The target is the pyocin immunity protein.

Target sequence: MTTKIEDCAKGIGKSHSILVVESVIPNKSLQFQFKGDDEPYMSIEDGLSLGFSEGKILQHVYVTLLKTVEGTKEYKGPLPEPLIKHINQSWVRERFGTPVDSRGPVTLPVLGKKGGWDAYSLDPEVYGSVRMIFQYTESLSVNVIHFKQQ

Starting binder sequence: NDISDDMSFEELKKLLKRLYEKILESGEVTEEQDKKVIEIVKRMKDKSKNSSSLKKYLNWFKIHLP

All structures and outcomes here are predictions, with no measured affinities behind them.

The first variant combines E25R and K62Y, and predicted affinity decreases. Arg25 keeps the backbone hydrogen bond to target Arg103 but places a positive charge near it. Tyr62 reaches target Leu108, Lys114 and Gln135, while giving up the lysine's contact with Val69 and its backbone hydrogen bond to Lys114. Binder Leu65 also loses its bond to that target lysine. Either substitution could be responsible, and the starting sequence remains the working design.

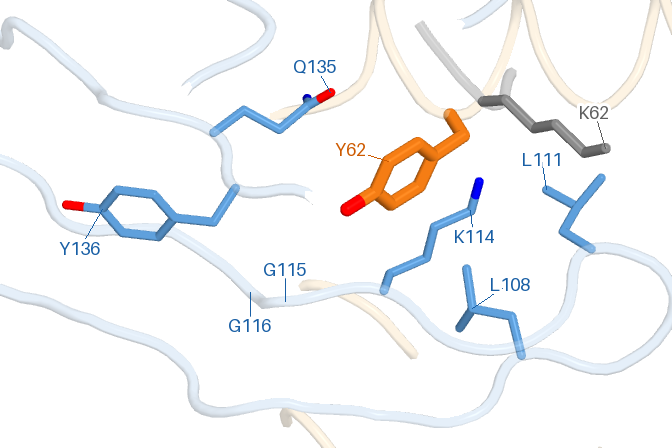
K62Y near target Leu108, Leu111, Lys114 and Gln135, with the old side chain gray, the new one orange and target residues blue. Dashes in these pictures mark polar contacts in a single prediction; a bond that most other predictions lack is treated as absent in the text.

With V41K and L58Y, the modelled interface deteriorates sharply. Lys41 in the second helix still touches target Val110, and Tyr58 in the third adds Val110 to the leucine's contact with target Leu111. Both bring polar groups to a hydrophobic surface, which may be costly. The salt bridges from binder Lys13 and Lys14 to target Asp37 and Asp38 also disappear.

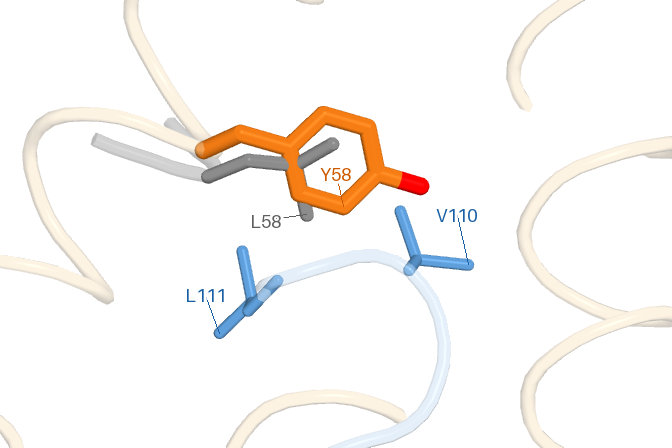
L58Y beside target Val110 and Leu111.

Y20W and E25W, both in the first helix, come out far behind in the prediction. Trp20 preserves the tyrosine's hydrogen bond to the backbone of target Pro109 and its contact with Leu111, but no longer rests against Leu108. Trp25 gains target Trp117, Ile133 and Lys148. The extra contact brings no net benefit, perhaps because the bulky rings disturb the fit around target Leu108.

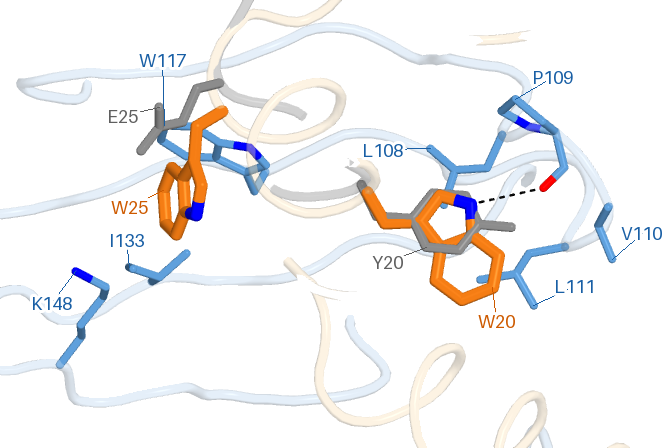
Y20W and E25W with target Leu108, Pro109, Leu111, Trp117, Ile133 and Lys148.

Predicted affinity falls with Y20F and I23A. Phe20 still lies against target Leu108 and Leu111, but without the hydroxyl it cannot bond to the backbone of Pro109. Ala23 only grazes target Leu108, which the isoleucine covered. Each substitution removes an interaction from the same patch, so both plausibly contribute.

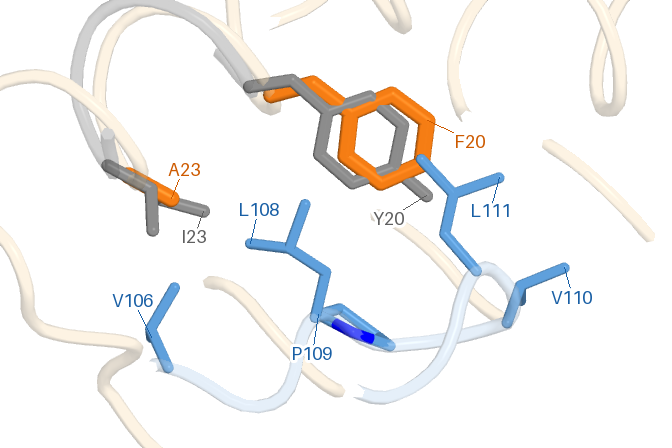
Y20F and I23A near target Val106, Leu108, Pro109 and Leu111.

The variant carrying E28N and L58F leaves predicted affinity essentially unchanged and is not adopted. Loop residue Glu28 hardly reaches target Val106, and Asn28 has no lasting contact. Phe58 meets target Val110 and Leu111, as Tyr58 did. An aromatic ring therefore seems acceptable here, which points to the tyrosine hydroxyl or the accompanying Lys41 as the earlier problem.

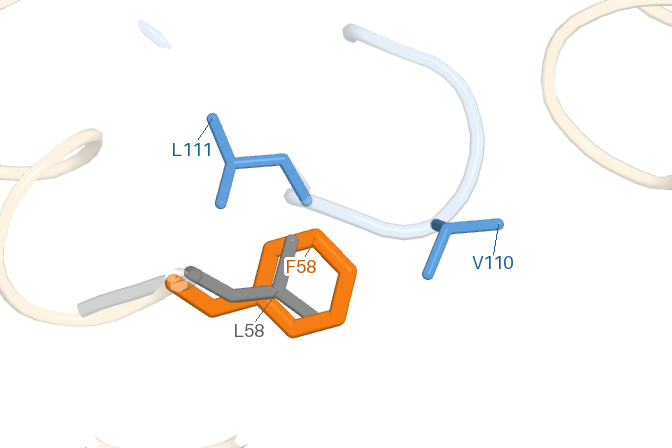
L58F beside target Val110 and Leu111.

The modelled interface deteriorates with L58A and L65M. Alanine is too short to maintain the leucine's packing against target Leu111. In the C-terminal loop, Met65 retains the backbone hydrogen bond to target Lys114 but loses the one to Gln135. That bond was also missing in the neutral preceding variant, so the lost packing at position 58 may matter more.

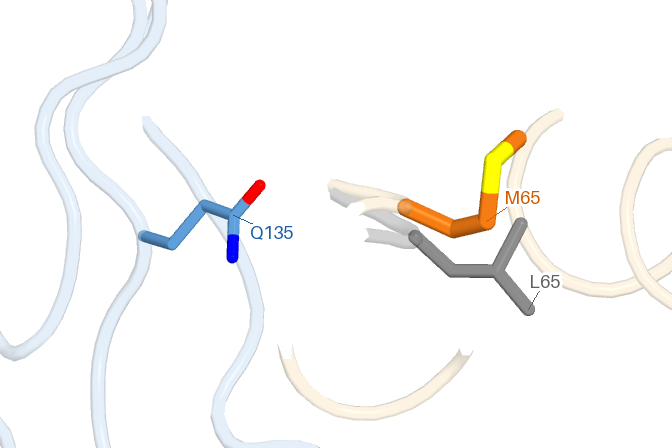
L65M near target Gln135.

S52K with K62F finishes about level in the prediction, and the working design stays as it is. Position 52 makes no stable contact with either side chain. Phe62 keeps the lysine's contacts with target Val69 and Leu111 and its backbone hydrogen bond to Lys114, and adds packing against Lys113 and Lys114. The positive charge at binder position 62 appears dispensable when these interactions survive.

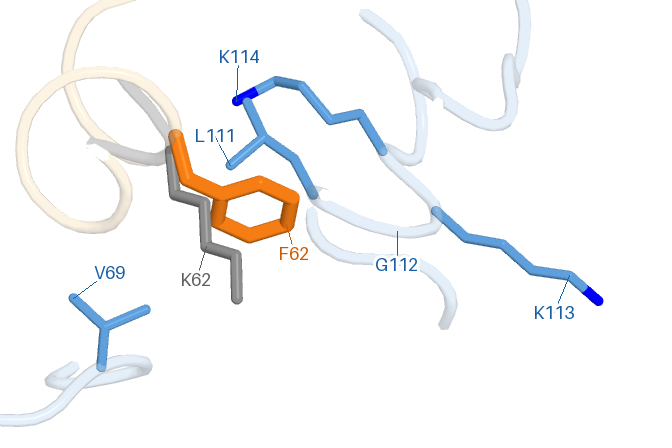
K62F among target Val69, Leu111, Lys113 and Lys114.

Predicted affinity increases with L24I and I63L. In the first helix, Ile24 keeps the contact with target Leu108 and also reaches Trp117. In the third, Leu63 adds target Val144 while retaining Val69, Thr72 and the backbone hydrogen bond to Gln135. Binder Lys62 gains a hydrogen bond to the backbone of target Leu111. Moving a branch point without changing size or polarity probably improves the hydrophobic fit, although the two contributions cannot be separated. This variant becomes the working design.

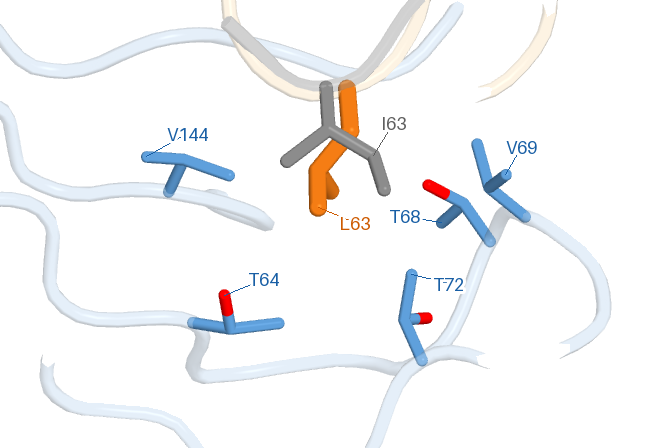
I63L among target Thr64, Thr68, Val69, Thr72 and Val144.

Y20R and K56R bring a large drop in predicted affinity, and the binder shifts on the target. Arg20 holds none of the tyrosine's contacts with target Leu108, Pro109 and Leu111, and binder Ile23 also leaves Leu108. Arg56 loses only a marginal contact with target Phe34. Replacing a well-packed ring with a flexible, charged side chain is the likelier cause, and new salt bridges from binder Lys17 to target Asp37 and Asp38 do not compensate.

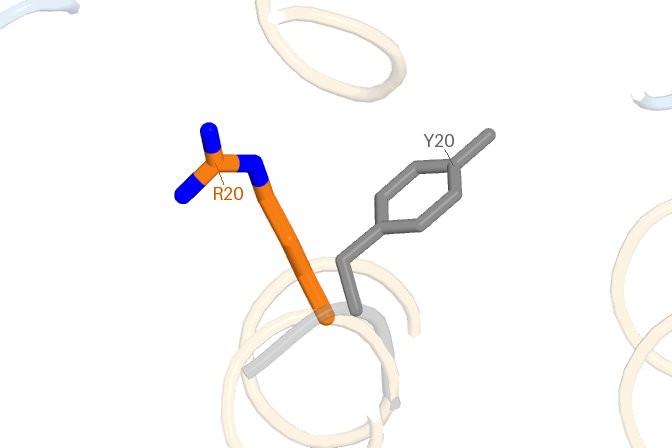
Y20R, with the old binder laid onto the new pose and no target residue close enough to be drawn.

The pair I24Y and V41W also falls far behind in the prediction. Tyr24 keeps target Trp117 and reaches Arg103, Val106 and Lys114, but abandons Leu108. Trp41 touches target Val110, as the valine did. Binder Lys62 loses its contact with target Val69 and its bond to the Leu111 backbone. The larger rings may unsettle a fit suited to compact aliphatic residues.

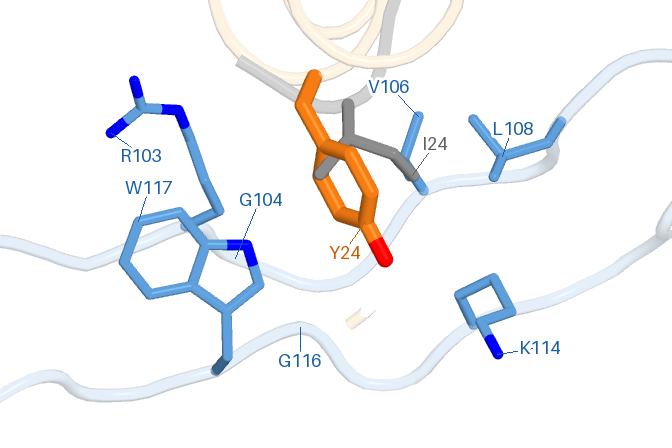
I24Y, with the old binder laid onto the new pose, near target Arg103, Val106, Leu108, Lys114 and Trp117.

With G27Q and S48N, both in loops, predicted affinity decreases. Gly27 only brushes the target, whereas Gln27 lies against target Arg103 and Gly104 and hydrogen-bonds to the Gly104 backbone. Position 48 has no regular contact before or after, and binder Pro66 loses target Gln135. The contacts do not clearly explain the decline, though the loop may depend on glycine's backbone freedom.

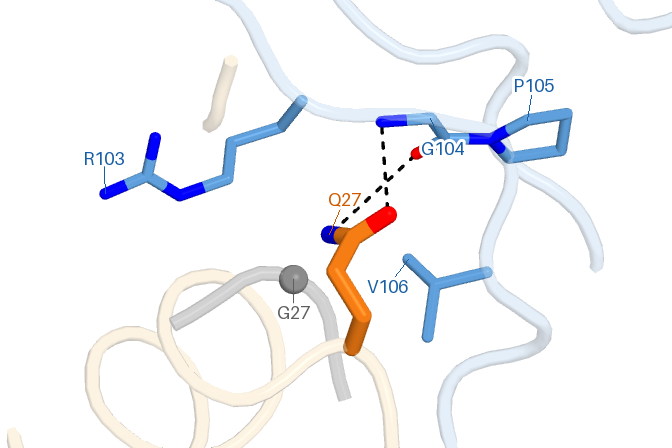
G27Q beside target Arg103, Gly104, Pro105 and Val106.

K14R and E25Q make no appreciable difference to the modelled interface and are not retained. Arg14 trades the salt bridge with target Asp38 for a hydrogen bond to the backbone of Gly36. Gln25 keeps the backbone hydrogen bond to target Arg103. Glu25 formed no salt bridge there, which may be why removing its charge seems to cost little.

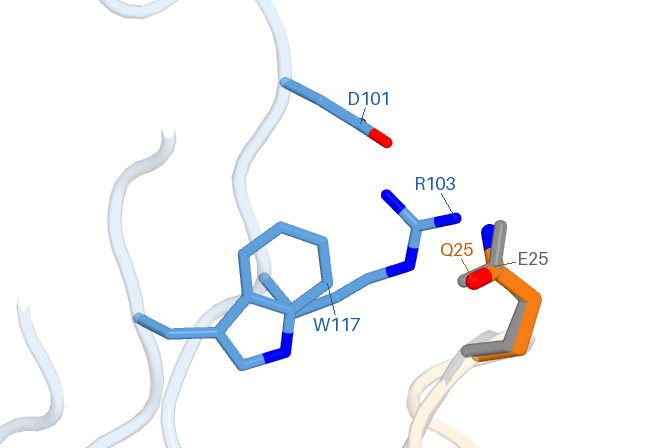
E25Q near target Asp101, Arg103 and Trp117.

The variant with H64N and L65I comes out behind in the prediction. The histidine ring rests against target Tyr62, which the smaller Asn64 scarcely reaches. Ile65 preserves the backbone hydrogen bonds to target Lys114 and Gln135. Binder Lys62 and Leu63 lose target Val69 and Val144, respectively, suggesting that the end of the third helix sits less snugly.

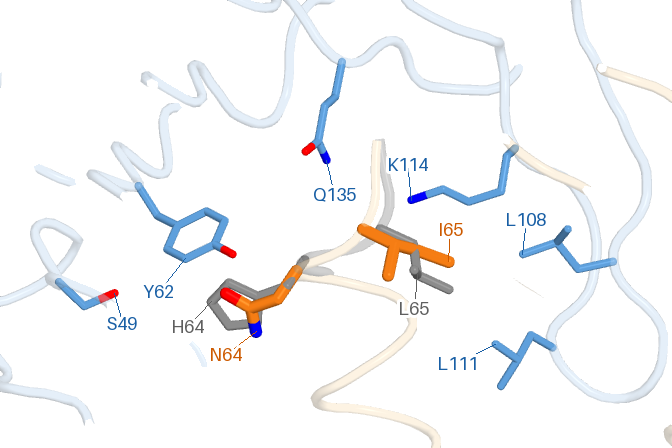
H64N and L65I with target Tyr62, Leu108, Leu111, Lys114 and Gln135.

The modelled interface deteriorates with K62V and P66I. Val62 touches target Leu108 and Leu111 but loses Val69 and the hydrogen bonds to Leu111 and Lys114. The terminal Ile66 meets target Ile133 in place of the proline's partners, Trp117 and Gln135. Binder Ile24 also loses target Leu108. The new hydrophobic contacts appear a poor exchange for those anchoring the binder's C-terminus.

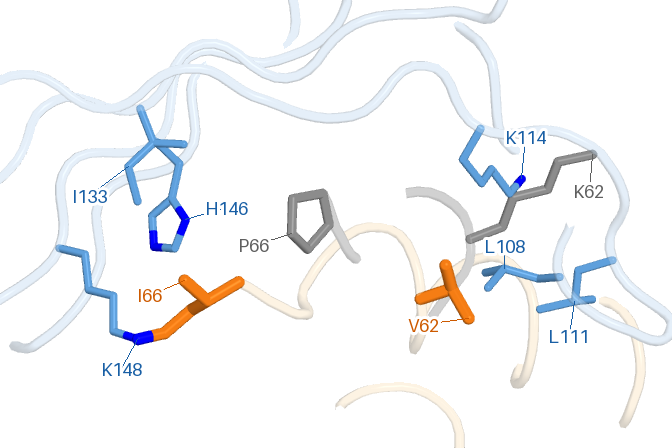
K62V and P66I, with the old binder laid onto the new pose, near target Leu108, Leu111, Lys114 and Ile133.

E25D with Y57V comes out ahead in the prediction. Asp25 keeps the backbone hydrogen bond to target Arg103 and adds a salt bridge to it, so the shorter side chain seems to position its carboxylate better. Val57 still contacts target Phe34, which binder Phe9 and Glu10 now reach as well, possibly using room left by the tyrosine. The gain comes despite binder Val41 losing target Val110 and binder Glu10 approaching the like charge of target Asp38. Neither substitution is tested alone, and both enter the working design.

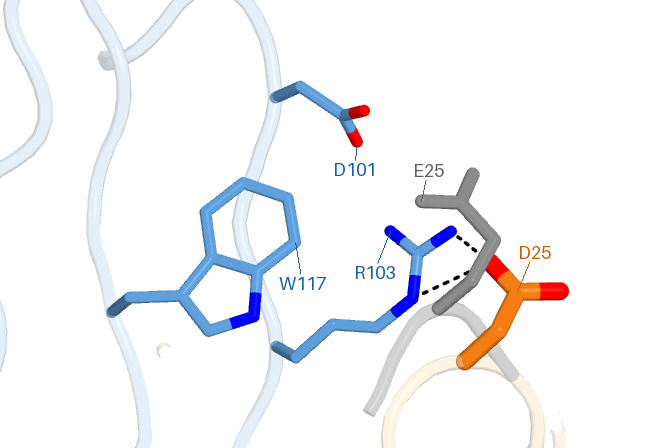
E25D near target Asp101, Arg103 and Trp117.

Predicted affinity decreases steeply with N59W and K62Y, and the pose moves. Trp59 extends the asparagine's contact with target Val69 to Thr68, Leu111 and Val144. Tyr62 meets target Leu108, Lys114 and Trp117 but again loses Val69 and the backbone hydrogen bond to Lys114. Binder Glu10 and Lys13 come away from target Phe34. Large rings on neighboring helical turns may force the binder out of place.

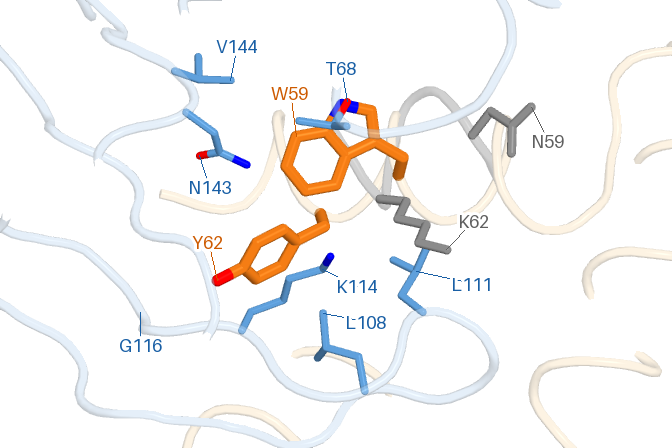
N59W and K62Y among target Thr68, Leu108, Leu111, Lys114 and Val144.

K14F and H64E leave predicted affinity about where it was and are not carried forward. Phe14 loses the salt bridge with target Asp38, but binder Lys13 takes it up. Glu64 maintains contact with target Tyr62, although it sits near the like charge of Glu39. Binder Leu63 loses target Val69 and Thr72, while binder Lys56 and Trp60 gain target Gln33 and Ser49, so gains and losses may roughly cancel.

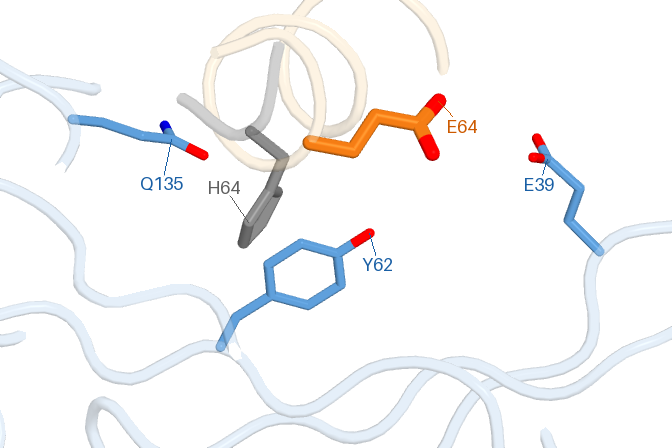
H64E near target Glu39, Tyr62 and Gln135.

The best design carries L24I, E25D, Y57V and I63L. It comes out far ahead of the start in the prediction, and its interface is modelled with confidence.

Final binder sequence: NDISDDMSFEELKKLLKRLYEKIIDSGEVTEEQDKKVIEIVKRMKDKSKNSSSLKKVLNWFKLHLP

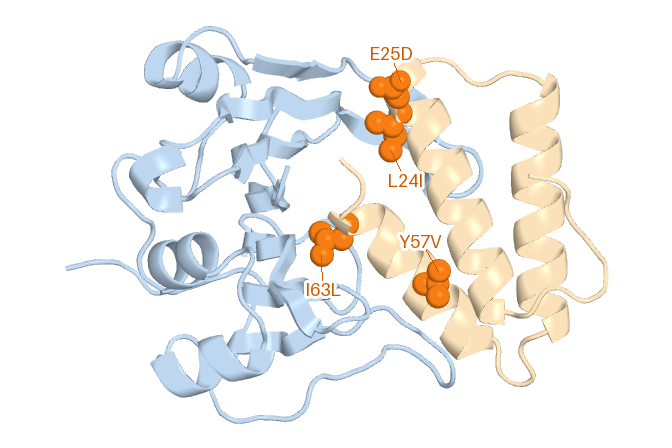
The whole final complex, with the target pale blue, the binder pale orange and the side chains that differ from the start as orange spheres.

The predictions favor a binder that closely covers the hydrophobic stretch from target Leu108 to Leu111. Binder position 20 is best served by tyrosine, which combines packing with a hydrogen bond to the target Pro109 backbone. Isoleucines suit positions 23 and 24, and leucine or phenylalanine suits position 58. Nearby, aspartate at position 25 pairs with target Arg103. On the other side of the interface, valine at binder position 57 suffices against target Phe34, and lysines in the first helix complement the acidic target loop from Asp37 to Glu39, although Lys14 appears replaceable.

At the binder's C-terminus, the predictions favor leucine at position 63 against target Val69, Thr72 and Val144, a residue at 64 that reaches target Tyr62, and retention of Leu65 and Pro66. Position 62 accepts lysine or phenylalanine, both of which keep the contact with target Val69 and the backbone hydrogen bond to Lys114.

Because the substitutions come in pairs, the cautions are provisional. The predictions disfavor replacing binder Tyr20 or Gly27, trimming positions 23 or 58 to alanine, placing lysine at 41 or tyrosine at 62, and introducing bulky aromatic residues at 24, 25, 41 or 59. They favor modest changes in shape that preserve existing interactions over large side chains that simply touch more of the target.